Recognition of a bacterial nucleotidyltransferase domain by a nanobody

The target is a bacterial protein containing a nucleotidyltransferase domain. Its site spans a helix, a neighbouring strand and nearby turns, combining hydrophobic side chains with exposed backbone groups. All structures and binding effects here are computed, and none is measured.

Target sequence: MTMLIQVDEHLATQEITPELLDYIVQKIVREINPQKIILFGSRARGDFRPDSDIDLFIVYDGEEPNRTVLRRLGHLLWGYPFGVDMIVNKPEQVRQNLEGRNPLYLYHIFQDGMVLYERR

Starting nanobody: EVQLVESGGGLVQPGGSLRLSCVGSGRNVSLMPRGWYRQAPGQEPEFLARISFPGKTEYADSVKGRFTISRDLAKSTVYLQMDYLKPEDTAVYYCNAENPLSGFDAWGQGTQVTVSS

The predicted pose of the binder on its target:
Amino acid sequence: MTMLIQVDEHLATQEITPELLDYIVQKIVREINPQKIILFGSRARGDFRPDSDIDLFIVYDGEEPNRTVLRRLGHLLWGYPFGVDMIVNKPEQVRQNLEGRNPLYLYHIFQDGMVLYERR
Amino acid sequence: EVQLVESGGGLVQPGGSLRLSCVGSGRNVSLMPRGWYRQAPGQEPEFLARISFPGKTEYADSVKGRFTISRDLAKSTVYLQMDYLKPEDTAVYYCNAENPLSGFDAWGQGTQVTVSS
Repeated sequence: MTMLIQVDEHLATQEITPELLDYIVQKIVREINPQKIILFGSRARGDFRPDSDIDLFIVYDGEEPNRTVLRRLGHLLWGYPFGVDMIVNKPEQVRQNLEGRNPLYLYHIFQDGMVLYERR
Repeated sequence: EVQLVESGGGLVQPGGSLRLSCVGSGRNVSLMPRGWYRQAPGQEPEFLARISFPGKTEYADSVKGRFTISRDLAKSTVYLQMDYLKPEDTAVYYCNAENPLSGFDAWGQGTQVTVSS
């Protein structure tokens, strides 16, 4: 079966603005209804280069396996002029890594990050 | 360095309206939750409203229905529309930006709102 590739013109840009980030967040929310989305990495710290990836940490509390969710999000977001790198975790994985004092979770995501979305 | 500057305060008659602005500058200020607080002389500071990056809003019961928070992401600016103002709304109004993950918190210098006949 031949897959149709649709270009989302809102994503066809190299300029990473707050408006683009908001659009990306809304697209993720509509696709998977996550619990939380956190921007991390250089763009959250403010030491990014213009070509730095958008690093997103996504807390997903639904039933699908994380790699299935990541594949779905990749179909929405990969292949555009900007780079996006995504980590998908279940809430239990987040809890276990924080309790285990994993430095990536403690500092780079949950201290240096910026919450872009939280379901309440 | 995150900086916030409030404007739009002034003298207004009871029942009147006023719109406050809070212009933000600095690293990632447009991504931060932004809020409005007020403090009258001799009173505890009072939370009024907050808007998150995705646009979700929260209001204190005391102002719900009269005050409206909004924002312009391109200008890094947050607004507080205040309608049906009462003398008890007289206070210095502050905006803030916060990062709940790091505990970061930045505040403007405030703008005076006076509601009197």

Numbering is sequential along each chain, without an antibody scheme. The starting nanobody, which is the first lead, meets the target's helix around P18 and strand around L116 with CDR1 and CDR2, while CDR3 lies near target F110.

1. The first mutation is P to F at position 54, a CDR2 residue resting on target L116 and Y117. Predicted affinity falls sharply. No reliable binding pose emerges, perhaps because this loop cannot accommodate the larger ring or the loss of proline's rigidity.

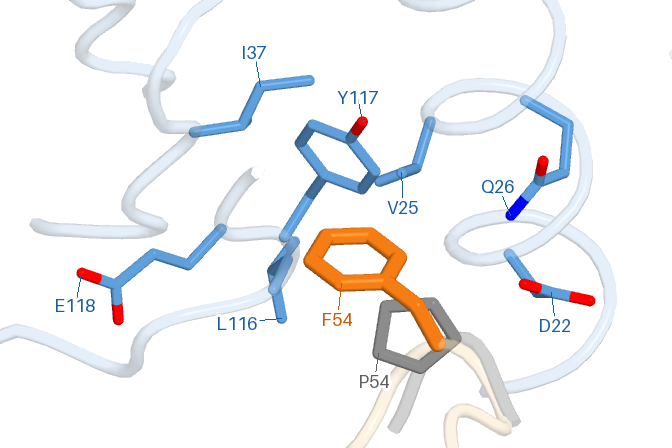
P to F at 54 on the earlier pose, near target V25, L116 and Y117, with the old side chain gray, the new orange and target residues blue. Each close-up shows one of several predicted models, with close polar atoms joined by dashes; the text follows the consensus of the predictions, so the two can differ.

2. P to F at position 54 is joined by E to D at 58 and S to N at 102. Binder E58 has no stable contact, and S102, in CDR3, grazes target Q111. The combination is predicted to be very harmful. Its pose is uncertain, and the mutation at 54 could suffice to explain this.

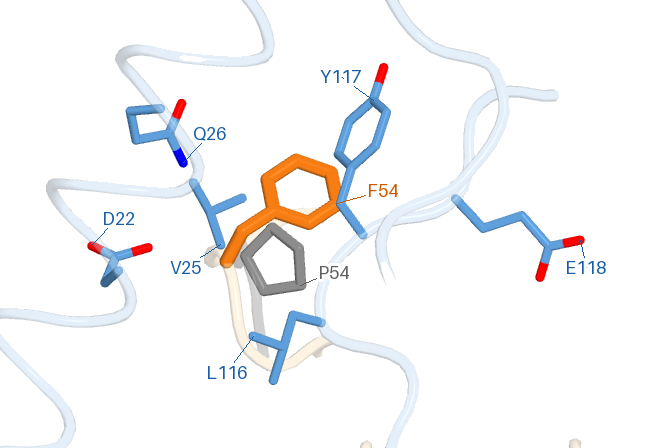
P to F at 54, with target V25, Q26 and Y117.

3. This variant pairs P to F at position 54, against target L116 and Y117, with E to D at the noncontacting position 58. Predicted affinity drops steeply. Shortening the acidic side chain does not restore a dependable pose.

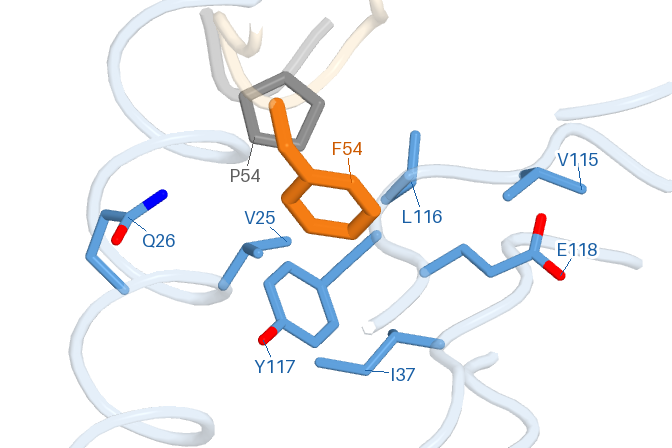
P to F at 54 on the earlier pose, near target L116 and Y117.

4. S to R at position 102 replaces the serine that brushes target Q111. A large loss of affinity is predicted. The complex cannot be modelled confidently; a long, charged side chain may fit poorly here.

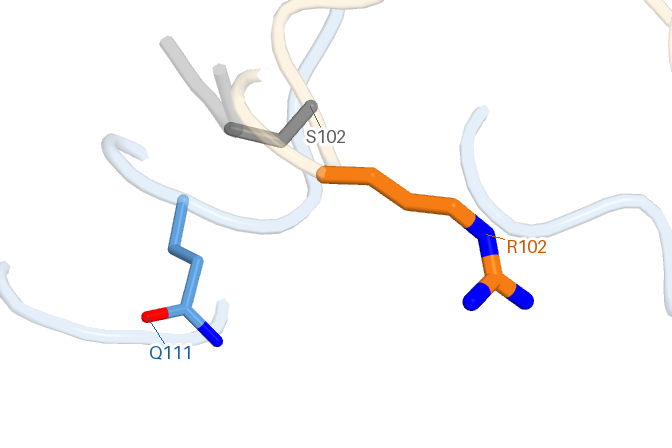
S to R at 102 on the earlier pose, beside target Q111.

5. S to A at position 30, in CDR1, accompanies F to L at 53, in CDR2. Both original residues touch target P18, and F53 also meets L21, D22 and L116. Predicted affinity rises, making this the current lead. Binder A30 stays on P18, while L53 contacts D22, V25 and L116. Binder P54 trades target L116 for V25 and Q26, and N28 gains M114. The smaller leucine may let CDR2 settle along the helix, though the two mutations are not separated here.

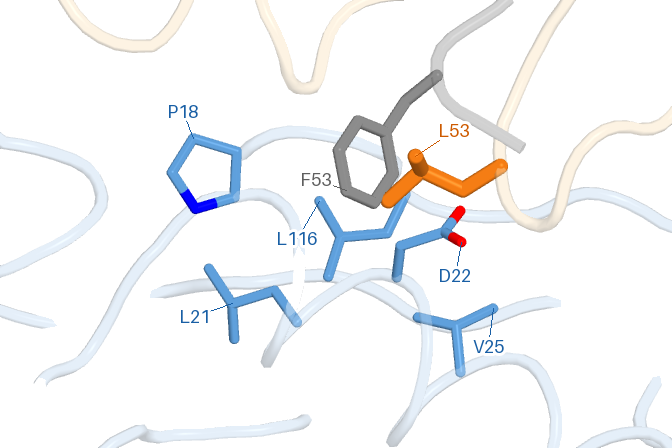
F to L at 53, among target P18, L21, D22, V25 and L116.

6. S to N at position 102 alone revisits the light contact with target Q111. The mutation is predicted to be helpful and joins the current lead. Binder N102 hydrogen-bonds to the Q111 backbone, and N99 gains a bond to the backbone of target V115. The amide apparently has a reach and geometry that serine and arginine lack.

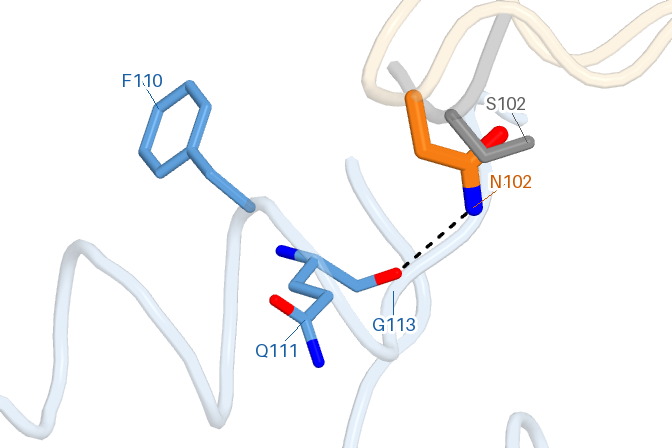
S to N at 102, with target F110, Q111 and G113.

7. L to F at position 53 replaces the leucine lying on target D22, V25 and L116. Predicted affinity falls substantially. The ring returns to P18 and L21, and binder P54 moves from target V25 and Q26 back to L116. A salt bridge from framework R71 to target D22 disappears. With proline next door, leucine seems the better fit.

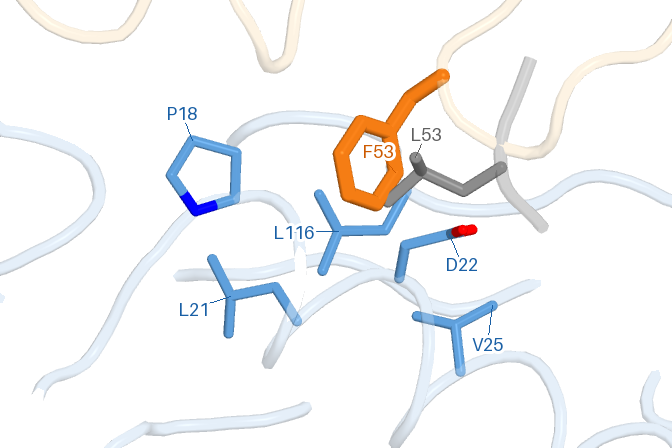
L to F at 53, with target P18, L21, D22 and V25.

8. Three CDR2 mutations come together: L to F at position 53, P to F at 54 and K to F at 56. Binder L53 touches target D22, V25 and L116; P54 touches V25, Q26 and Y117; and K56 only skims Y117, E118 and R120. Predicted affinity rises, and all three enter the current lead.

Binder F53 now covers target L21, D22 and L116, F54 extends to V29, and F56 lies against Y117 and R120. Binder T57 gains a backbone hydrogen bond to R120, and N102 adds side-chain packing on Q111, although the R71 salt bridge and N99's contacts with target M114 and V115 are lost. Since F53 and F54 were each predicted to be harmful alone in earlier leads, the rings probably work as a group. F56 may be the enabling partner, but it is never tested alone.

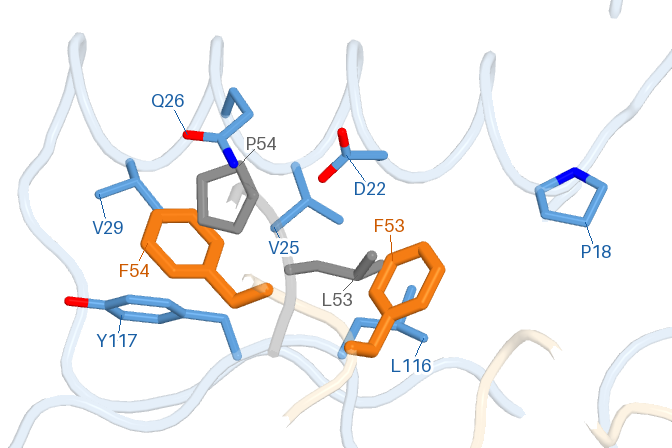
L to F at 53 and P to F at 54, with target D22, V25, V29 and Y117.

9. A to Y at position 30, on target P18, is combined with F to L at 53, on L21, D22 and L116. The pair is predicted to be strongly harmful. No pose is trustworthy; tyrosine may crowd the helix, or leucine may no longer suit the aromatic loop.

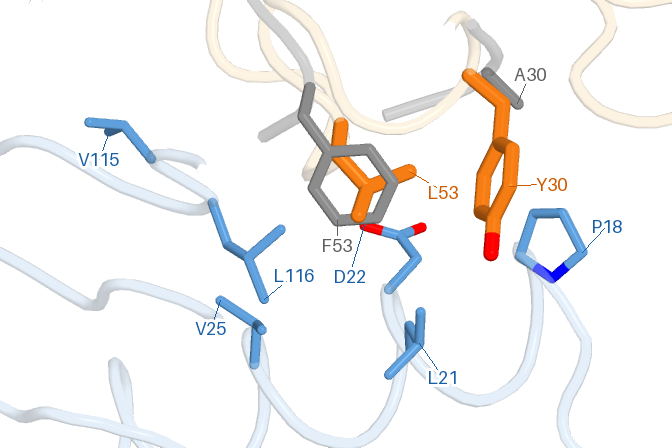
A to Y at 30 and F to L at 53, near target P18, D22 and L116.

10. R to M at position 27 accompanies L to V at 101. Binder R27 lies along target R45 and G46, hydrogen-bonding to the R45 backbone, while L101 contacts I38, F110, G113 and V115. Predicted affinity falls heavily. The pose is unresolved, but methionine lacks arginine's hydrogen-bond donors and valine may be too short for the hydrophobic patch.

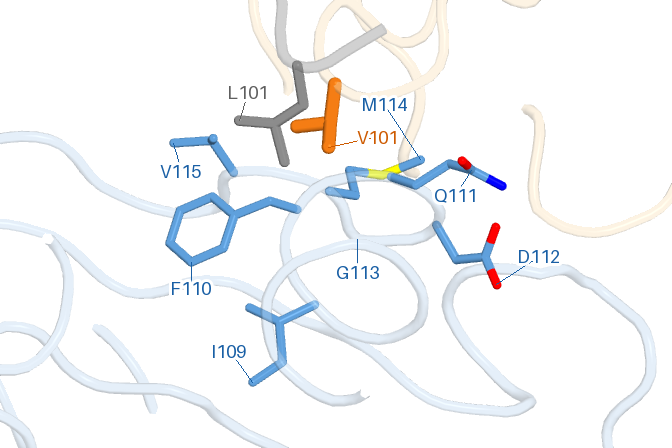
L to V at 101, near target F110, G113 and V115.

11. L to V at position 31 and F to W at 53 alter two residues sharing target L21 and L116; L31 also touches P18. The result is a steep fall in predicted affinity. With no reliable pose, a cavity from valine and crowding from tryptophan both remain possible.

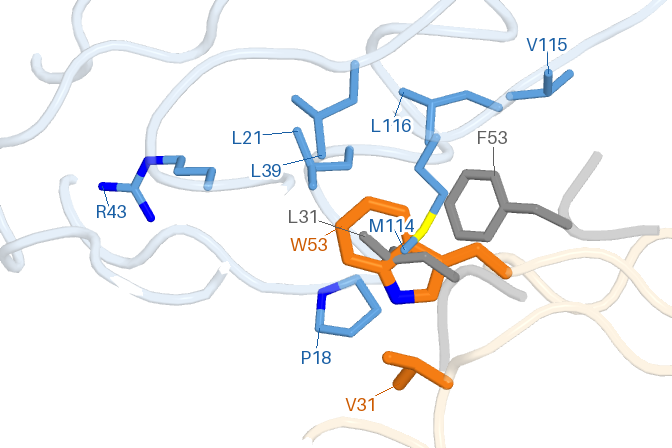
L to V at 31 and F to W at 53, near target P18, L21 and L116.

12. N to P at position 28 changes the CDR1 residue that hydrogen-bonds to the backbone of target R43 and A44. This single mutation is predicted to be very harmful. A confident pose is lost, plausibly because proline cannot donate those bonds and constrains the loop.

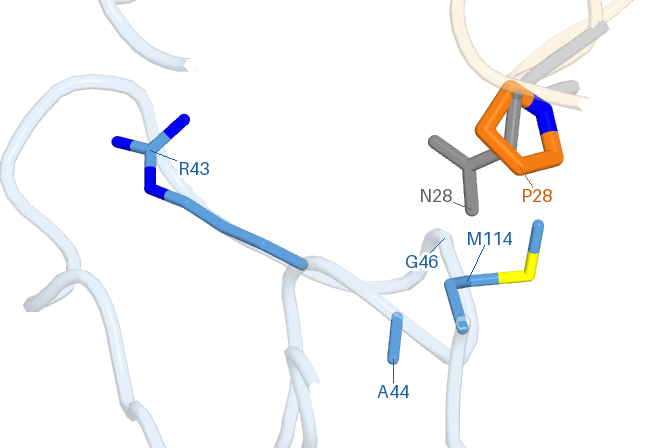
N to P at 28 on the earlier pose, beside target R43 and A44.

13. The mutations are R to K at position 27, M to Y at 32 and F to Y at 56. The original residues contact target R45 and G46, M114, and Y117 and R120, respectively. Predicted affinity falls markedly. Both tyrosines keep their partners, but binder K27 retains only G46, and L31 leaves target P18. The missing bond to R45 may matter, suggesting that positive charge alone cannot replace arginine, though the tyrosines could also contribute.

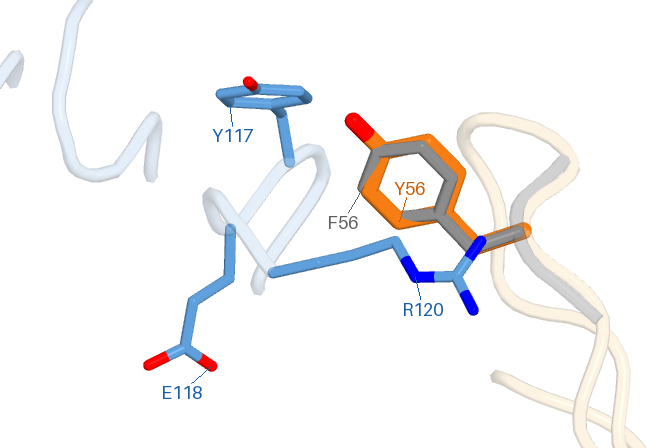
F to Y at 56, with target Y117, E118 and R120.

14. M to F at position 32, F to I at 54 and L to F at 101 reshape contacts with target M114, the V25–Y117 surface and the F110 patch, respectively. Together they are predicted to do considerable harm. The pose is uncertain; all three remain hydrophobic, so shape is the likelier problem.

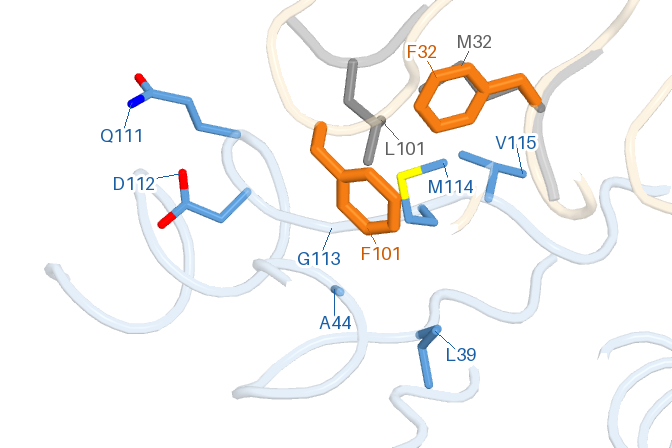
M to F at 32 and L to F at 101 on the earlier pose, near target G113, M114 and V115.

15. F to E at position 54 and F to H at 56 replace the rings on target Y117, while L to Y at 101 replaces the leucine on F110 and V115. Predicted affinity drops sharply. No dependable pose remains, and a charge beside target V25 and V29 is one plausible cause.

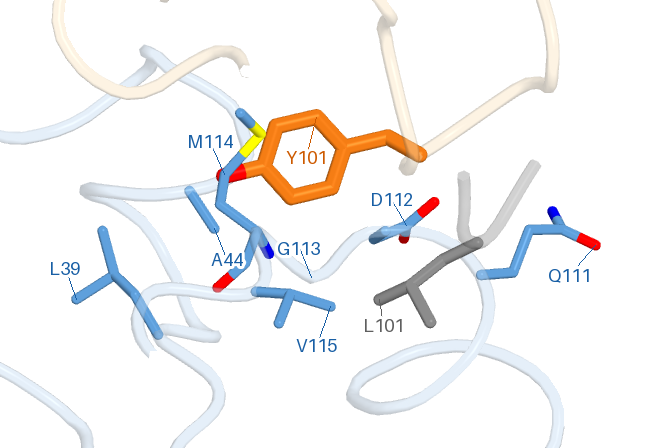
L to Y at 101 on the earlier pose, near target G113, M114 and V115.

16. N to S at position 28, facing the target's R43 and A44 backbone, comes with F to Y at 53, on L21, D22 and L116. A large decline in affinity is predicted. The pose is doubtful; serine may fall short of the backbone, or the tyrosine hydroxyl may be awkwardly buried.

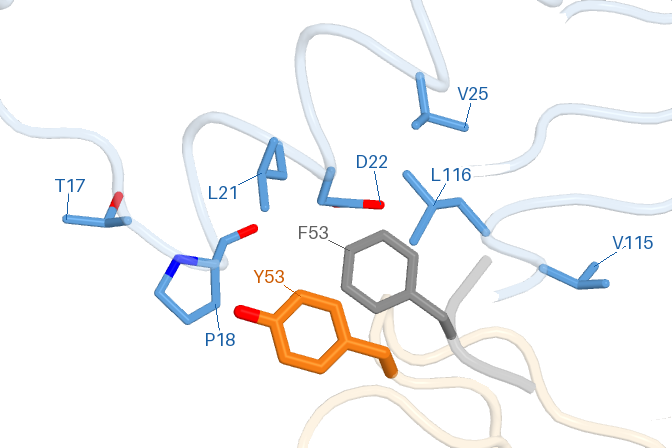
F to Y at 53, near target L21, D22 and L116.

17. This variant carries M to V at position 32, F to Q at 56 and T to Q at 57. Binder M32 touches target M114, F56 touches Y117 and R120, and T57 bonds through its backbone to R120. The set is predicted to be highly harmful. It yields no secure pose, possibly because less hydrophobic surface meets M114 and Y117.

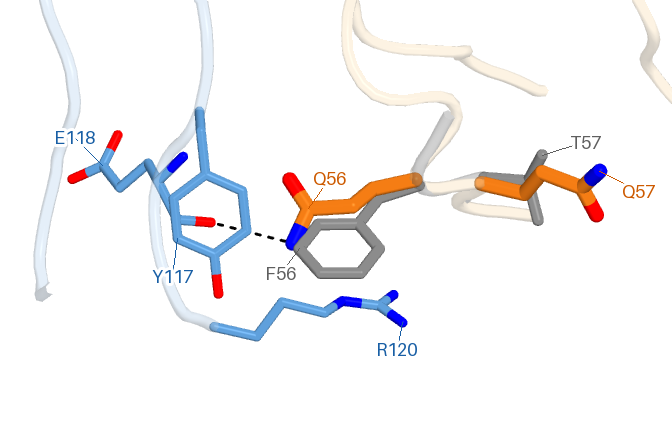
F to Q at 56 and T to Q at 57, near target Y117 and R120.

18. R to S at position 27, F to N at 54 and N to T at 102 alter the partners of target R45, the V25–Y117 surface and Q111, respectively. Predicted affinity falls greatly. No convincing pose is found, and any of these shorter side chains could be responsible.

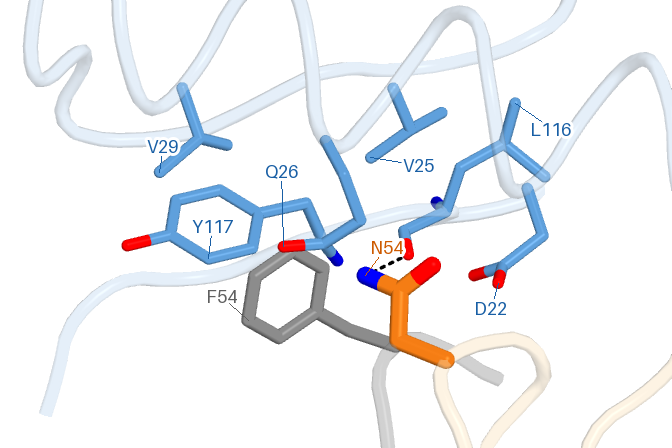
F to N at 54, near target V25, V29 and Y117.

Variant 8 is the best design overall, with a confidently modelled interface and much higher predicted affinity than the start. It differs from the start by A30, F54, F56 and N102, with position 53 back at phenylalanine.

Final nanobody: EVQLVESGGGLVQPGGSLRLSCVGSGRNVALMPRGWYRQAPGQEPEFLARISFFGFTEYADSVKGRFTISRDLAKSTVYLQMDYLKPEDTAVYYCNAENPLNGFDAWGQGTQVTVSS

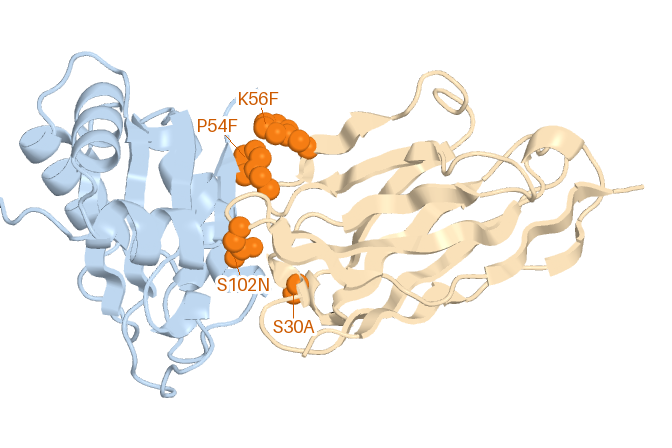
The final complex, with the target pale blue, the nanobody pale orange and side chains that differ from the start as orange spheres.

The predictions favor a hydrophobic centre bordered by hydrogen bonds to the target's backbone. Phenylalanines at binder positions 53, 54 and 56 together cover the surface from target L21 and V29 to L116, Y117 and R120. Binder A30 and L31 fit against target P18, M32 against M114, and L101 against I38, F110 and V115. Around them, binder R27, N28, N99 and N102 bond to the backbone at target R45, R43 and A44, G113 and Q111, respectively, while framework L73 and A74 meet E19.

The clearest things to avoid are proline at binder position 28, arginine at 102, and phenylalanine introduced at 53 or 54 without the rest of the aromatic group. The predictions also disfavor bulk at 30, resizing at 31, 32 or 101, replacing R27, and making the CDR2 rings more polar, although those mutations were tested only in combinations.